# Designing a minibinder for bacterial cephalosporin hydroxylase

Target, cephalosporin hydroxylase: MIQCGALNYTYRGVPMIKNPFDFALYPMLIWSVKPRTLIEIGSKEGGSALWFADLMQSFGIDGHVYSVDIVRVTEYAHDRVTFIEGDGRNLGATFSADFLRNVPRPLLVIEDADQEYETSIAVLRFFRDHLRNGEYHVVEDGIISDLTQAPNCNSGPHRAIKEFLHAYPGEYEIDADYCDLFGYNATWCSNGFLRRVSEA

Starting binder: GEIVAGGYTREFVEAQIKEYQALDDQAYKITADLEKKGIDQNDPEVVNKYKKADRIEDFANYKIRQFKKLLRR

Backbone model:
Amino acid sequence: MIQCGALNYTYRGVPMIKNPFDFALYPMLIWSVKPRTLIEIGSKEGGSALWFADLMQSFGIDGHVYSVDIVRVTEYAHDRVTFIEGDGRNLGATFSADFLRNVPRPLLVIEDADQEYETSIAVLRFFRDHLRNGEYHVVEDGIISDLTQAPNCNSGPHRAIKEFLHAYPGEYEIDADYCDLFGYNATWCSNGFLRRVSEA
Amino acid sequence: GEIVAGGYTREFVEAQIKEYQALDDQAYKITADLEKKGIDQNDPEVVNKYKKADRIEDFANYKIRQFKKLLRR
Repeated sequence: MIQCGALNYTYRGVPMIKNPFDFALYPMLIWSVKPRTLIEIGSKEGGSALWFADLMQSFGIDGHVYSVDIVRVTEYAHDRVTFIEGDGRNLGATFSADFLRNVPRPLLVIEDADQEYETSIAVLRFFRDHLRNGEYHVVEDGIISDLTQAPNCNSGPHRAIKEFLHAYPGEYEIDADYCDLFGYNATWCSNGFLRRVSEA
Repeated sequence: GEIVAGGYTREFVEAQIKEYQALDDQAYKITADLEKKGIDQNDPEVVNKYKKADRIEDFANYKIRQFKKLLRR
């Protein structure tokens, strides 16, 4: 039952569901990218937003986390976190183009909303207009297709990544330094560490 | 020609990327066609065809990114 620990983990007393490899990968990514702005789509209880903000702060990164969910987190506060009510399938209603143009860079986008294809593809397409070369879009839960015998969530984030990369060839690369560090498909973010390599 | 990481020529590595890209393209056509038609979860022949092609596509992309790493160094 490899997932038992991941389903019971808490950060600062707040639930945070991630596998152990992802706990190692995110600090590596954040240290390397040094994001001044991190946008998370899918706050759940808020644990990961707090964790990312604490990591950035401890690494000396003067950055801020915006964490979006259809149910806004109100129980917890952090000076470097803003929790926002929003819909991953309609992020233009949440973030204006002017806001995204003017956020401090680098920008890091992490999507962990609902494991649905429709959400992941919408978030990918939205941030395609805003990410610059060298910035990352992380799509979580691509492993869902590998953990089950039958397709679920309309083939979920795994399908969204494949269709997106085929629709926009040459704009992003799947970054092997993160996706494959612990072995083929060890991370739950299967194929999901996407680096922008050519802007639209 | 130029020797890249792993002791391969650049030409060999680029040829491998092209071969796996063609494999990925072939597998993607199968998965995309089945997704466009709608995948009947109760038809094991369709589900197995999808899963097989999806695994081939994933493996091809894995090989492509491993070979691309050799060209960066």

All structures here are computed, and each outcome is a predicted change in binding rather than a measurement.

## 1. E35D

What happens when E35, in the binder's first helix, is shortened to aspartate?

Predicted binding is stronger, and E35D enters the running best. The glutamate packs against target R159 and forms a salt bridge with it. The aspartate gives up that bridge in this model, but keeps the packing and adds a hydrogen bond to target S155. Both acids lie near the like-charged target E163, so the gain may come from the shorter reach placing the carboxylate by a new partner.

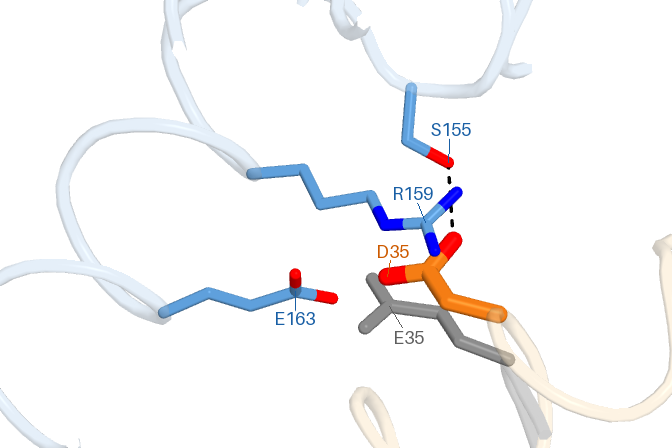
E35D beside target S155, R159 and E163, with the old side chain gray, the new one orange and target residues blue. Each close-up shows one of several predicted models, with close polar atoms joined by dashes; the discussion ignores those that don't recur across predictions.

## 2. F59I

How does the binder respond to F59I in its second helix?

Computed binding is essentially unchanged, so the running best keeps F59. The phenylalanine packs against target Y184 and hydrogen-bonds to it through the backbone, whereas isoleucine only grazes it. That contact appears to contribute little.

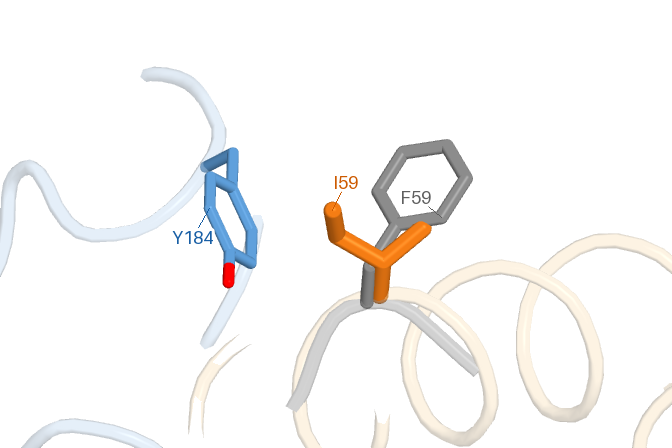
F59I with target Y184.

## 3. E57M and N61S

What follows from pairing E57M with N61S in the second helix?

The calculation strongly favors this variant, which becomes the running best. Methionine loses the glutamate's salt bridge to target K162 but still packs against it, plausibly suiting the hydrocarbon part of the lysine. Binder N61 has no lasting contact, and serine just brushes target I174.

Elsewhere, binder I39 settles against target C153 and N154, D35 switches its hydrogen bond from target S155 to N154, and binder Y28 leaves K162. A closer fit to this target loop may explain the gain, though neither edit can be credited alone.

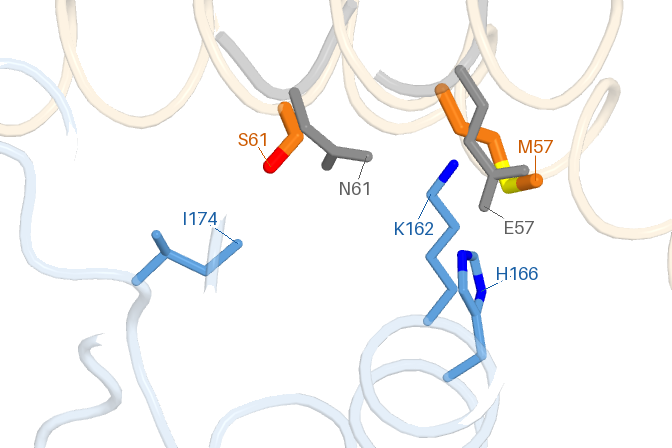
E57M and N61S with target K162, H166 and I174.

## 4. Q41P

What does proline do in place of Q41, in the loop between the binder's helices?

Predicted binding is much weaker, and Q41 stays. The glutamine packs against target N152 and hydrogen-bonds to N154 and the backbone of C153. Proline, which cannot donate a hydrogen bond, makes no stable contact. Binder I39 also loses target N154, and binder K51 loses C153, suggesting that Q41 helps hold the two loops together.

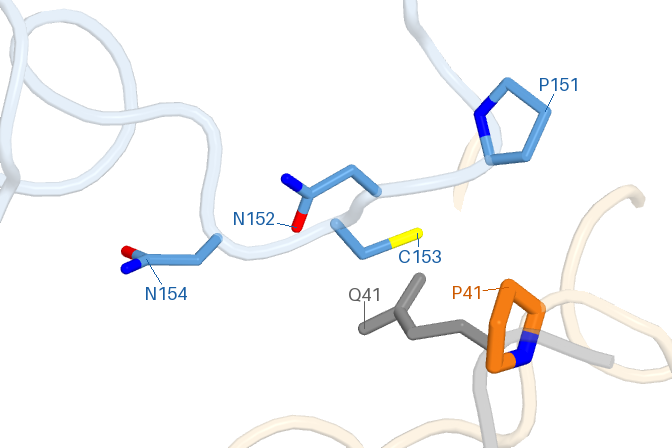
Q41P with target P151, N152, C153 and N154.

## 5. Q41H and D58H

How does the binder fare with both Q41H and D58H?

Computed binding goes down, and neither edit is kept. Histidine at 41 packs against target P151 without the glutamine's hydrogen bonds. In the second helix, D58 has a salt bridge to target K162 and hydrogen bonds to H158 and N191, though it sits near the like-charged D146. Histidine at 58 instead bonds to target S145, H158 and S190 and packs against H158 and Y184.

The binder shifts, and its I39 and Y50 come away from target C153. The new contacts apparently fail to repay the losses, but the two edits' shares are unknown.

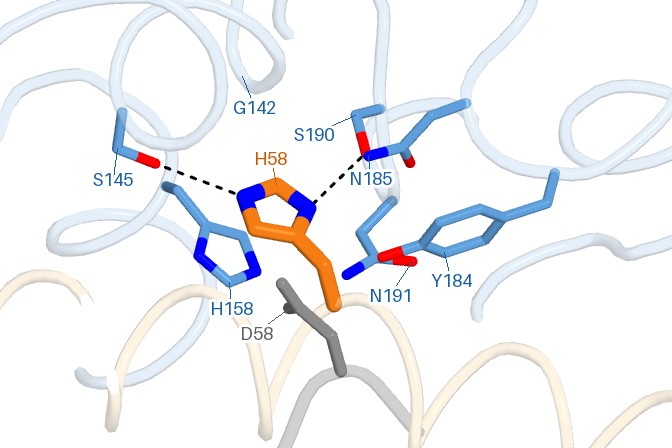
D58H with target G142, S145, H158, Y184, N185, S190 and N191.

## 6. Q21E and Y62W

What is the effect of Q21E in the first helix together with Y62W in the second?

The pair is computed to be highly unfavorable and is dropped. In the running best, Q21 only skims target H166, while Y62 packs against target D180 and Y184. The variant cannot be placed reliably on the target, so its contacts are unknown. Tryptophan may be too bulky here, but the added charge at 21 could also matter.

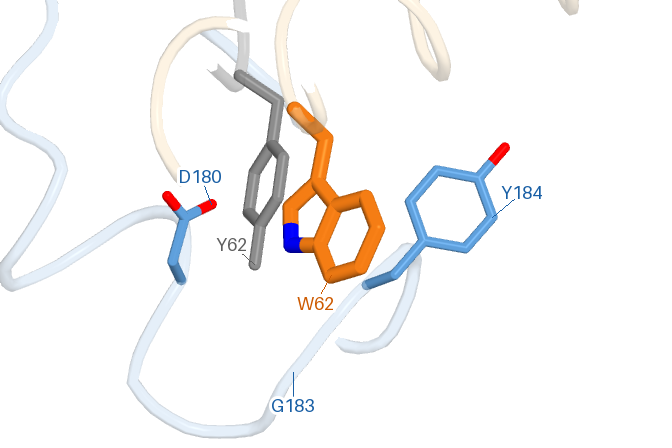
Y62W with target D180, G183 and Y184.

## 7. K18A, D35E, M57E and F59D

What happens when the reversals D35E and M57E are combined with K18A and F59D?

The calculation disfavors the set, leaving the running best unchanged. Binder position 18 has no lasting contact either way, and D59 barely reaches target Y184. Glutamate at 57 regains the salt bridge to target K162 and hydrogen-bonds to H166. Glutamate at 35 retains the salt bridge that D35 now makes to target R159, but loses the hydrogen bond to N154.

Binder I39 also leaves N154, and Q41 loses its hydrogen bonds to the target loop. Loosening there may outweigh the polar contacts gained at 57.

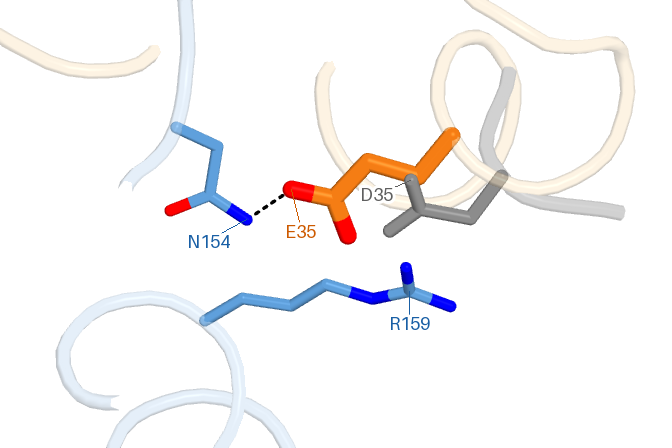
D35E with target N154 and R159.

## 8. Y28R and I39T

How do Y28R in the first helix and I39T in the binder's loop affect the design?

Computed binding falls sharply, and both edits are discarded. Y28 packs against target E163 and H166, and I39 against target C153 and N154. No dependable binding position emerges for the variant. Swapping a ring for a flexible charged chain and isoleucine for a smaller polar residue could weaken either patch.

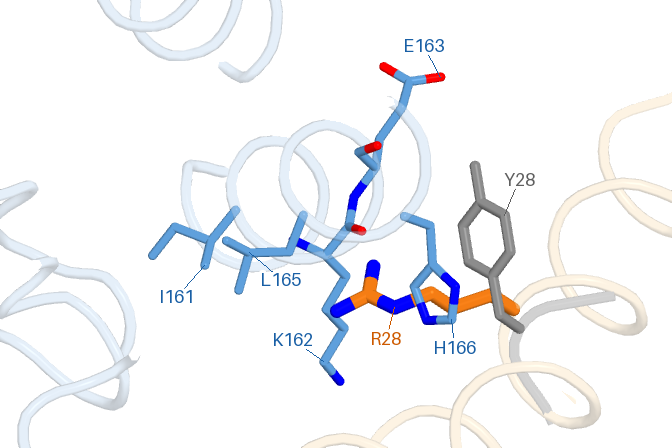
Y28R laid onto the earlier design's pose, with target I161, K162, E163, L165 and H166.

## 9. Q21Y, I39Q, D54H and R65Q

What comes of making Q21Y, I39Q, D54H and R65Q at once?

Predicted binding is far weaker, so the running best stands. Binder Q21 is marginal to the interface, but I39 packs on the target loop, D54 forms a salt bridge with target K162, and R65 forms one with target D180. The variant's placement is too uncertain to read contacts from. Removing both charges while making position 39 polar is a plausible cause, with no single edit isolated.

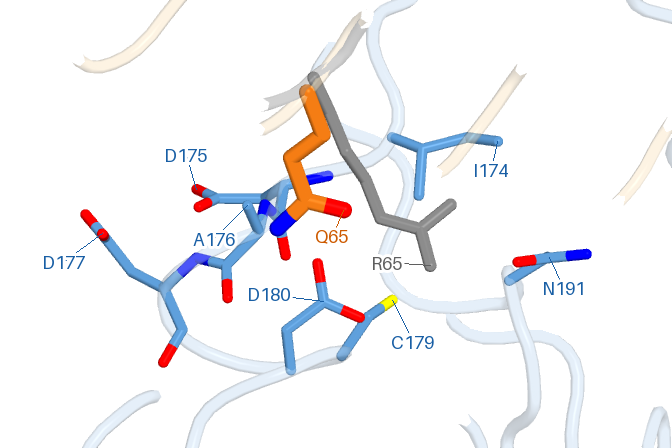
R65Q laid onto the earlier design's pose, with target I174, D175, A176, D177, C179, D180 and N191.

## 10. G1S, Q26E, R55Q and F59D

How does the binder respond to G1S, Q26E, R55Q and F59D together?

Computed binding goes up, and all four edits join the running best. Binder positions 1 and 26 have no lasting target contact before or after. R55 loses its faint touch on target Y184, and F59 its backbone hydrogen bond to the same residue. The contacts do not explain the gain. F59D also appears in the disfavored variant 7, a reminder that a group's outcome says little about each member.

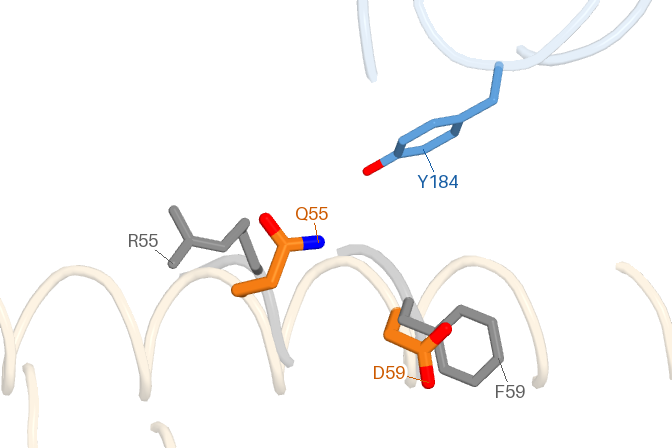
F59D and R55Q with target Y184.

## 11. Q41L and M57E

What happens when Q41L accompanies M57E?

This variant is computed to be unfavorable and is set aside. Leucine packs against target P151 but cannot reproduce the glutamine's hydrogen bonds. Glutamate at 57 restores the salt bridge to target K162, and binder D54 and D59 gain hydrogen bonds to target H158 and Y184, respectively. However, binder D35 loses N154, and I39 leaves both C153 and N154. As in variant 7, contacts gained elsewhere seem not to compensate for a looser hold on the target loop.

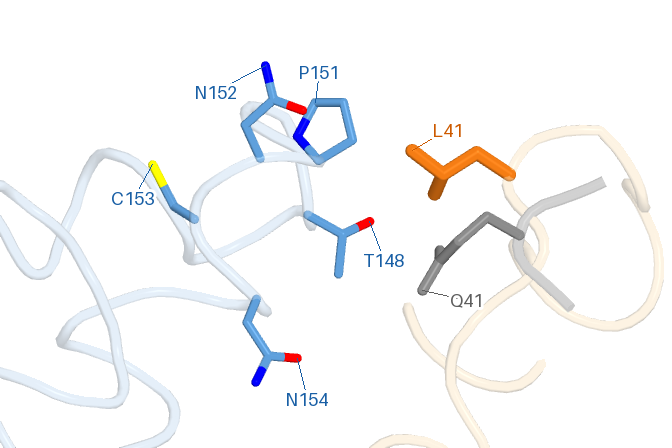
Q41L with target T148, P151, N152, C153 and N154.

## 12. Y50N

What does replacing Y50, in the second helix, with asparagine do?

The calculation strongly disfavors it, and Y50 remains. The tyrosine packs against target C153 and N154, while the smaller asparagine scarcely reaches N154. Binder D54 picks up C153, but I39 loses both loop residues and D35 stops packing against target R159. The ring seems to support the contacts around it as well as making its own.

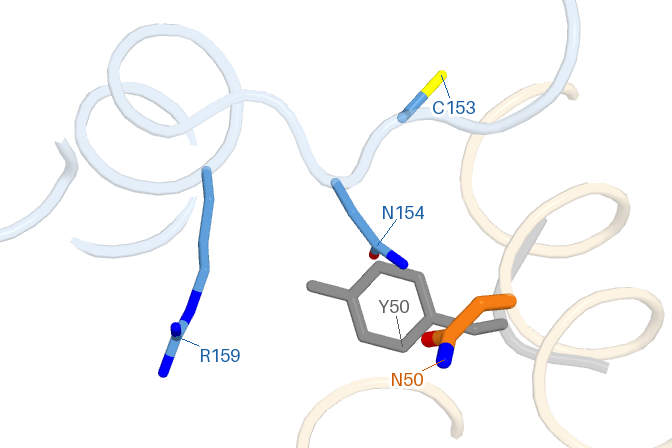
Y50N with target C153, N154 and R159.

## 13. Y50W

How does tryptophan fare at the same position?

Predicted binding is again much weaker, and the running best keeps tyrosine. Tryptophan makes no stable target contact. Binder D35 and I39 lose N154, and Q41 loses its bond to the C153 backbone, although D54 gains a hydrogen bond to target H158. With smaller and larger replacements both disfavored, this site probably needs tyrosine's particular size and shape.

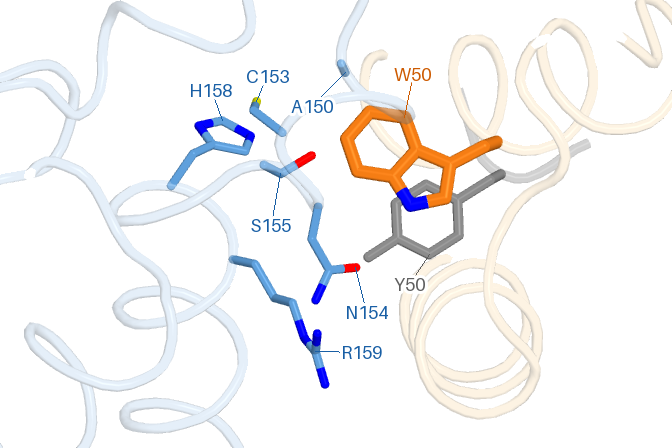
Y50W with target A150, C153, N154, S155, H158 and R159.

## 14. Y28N

What is the effect of Y28N in the first helix?

Computed binding goes down, so Y28 is retained. The tyrosine lies across target E163 and H166. Asparagine still packs against H166 and adds a hydrogen bond to it, but no longer covers E163. The ring's broad surface appears to be worth more than the new polar contact.

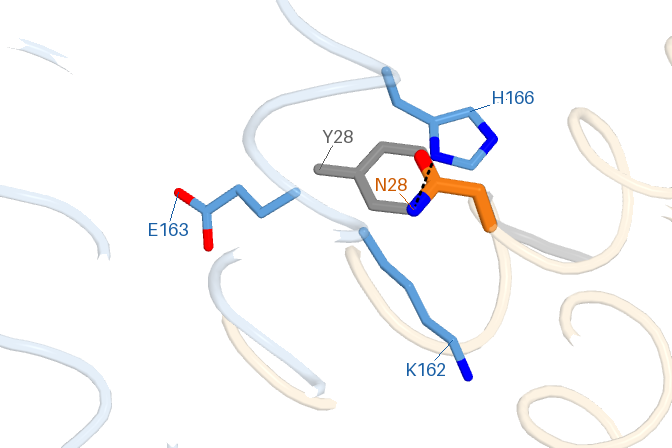
Y28N with target K162, E163 and H166.

## 15. R65Q

What happens when R65Q is made on its own?

The edit is computed to be highly unfavorable and is not kept. The arginine packs against target I174 and A176, forms a salt bridge with D180 and hydrogen-bonds to N191. Glutamine still packs against I174 and forms hydrogen bonds to the backbone at I174 and to A176, but loses D180 and N191.

Binder Q66 also loses D180, and D58 loses target H158, while binder D54 and R72 gain contacts with target H158 and E173, respectively. Arginine's length and charge both seem important, and their loss may account for much of variant 9's outcome.

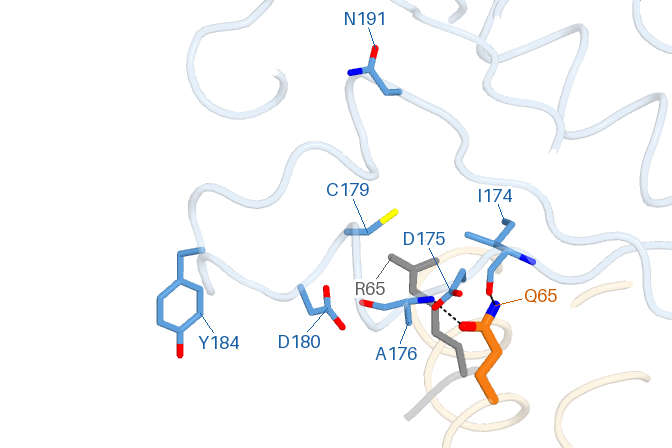
R65Q with target I174, D175, A176, C179, D180, Y184 and N191.

## The final design

The best design overall is variant 10, carrying G1S, Q26E, E35D, R55Q, E57M, F59D and N61S. Its predicted binding is far stronger than that of the starting binder, and its interface is modelled with confidence.

Final binder: SEIVAGGYTREFVEAQIKEYQALDDEAYKITADLDKKGIDQNDPEVVNKYKKADQIMDDASYKIRQFKKLLRR

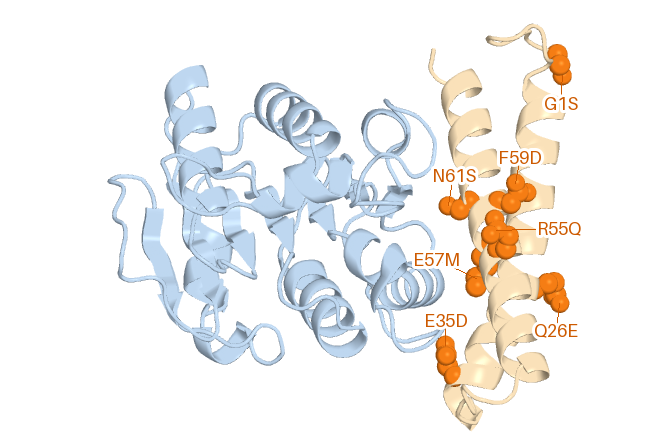
The whole final complex, with the target pale blue, the binder pale orange and side chains that differ from the start as orange spheres.

## What this target wants from a binder

The predictions favor a close fit to the target loop from N152 to N154. In the binder, that means tyrosine at 50 and nonpolar isoleucine at 39 for packing, glutamine at 41 for hydrogen bonds, and a short acid at 35 reaching target N154 and R159. Along the adjoining target helix, they favor a tyrosine ring at binder 28 against E163 and H166, and acids at 54 and 58 paired with K162. Methionine at 57 packs on that lysine, though its benefit is seen only in combination. Near target D180, binder 65 needs arginine's long, positive side chain, with Y62 packing alongside.

The calculations argue against proline at 41, asparagine or tryptophan at 50, asparagine at 28 and glutamine at 65. Evidence for the residues at 39, 54, 58 and 62 is less direct, since they change only alongside other edits, while position 59 appears tolerant. Above all, the predictions discourage gaining a salt bridge or hydrogen bond at the cost of the hold on target C153 and N154.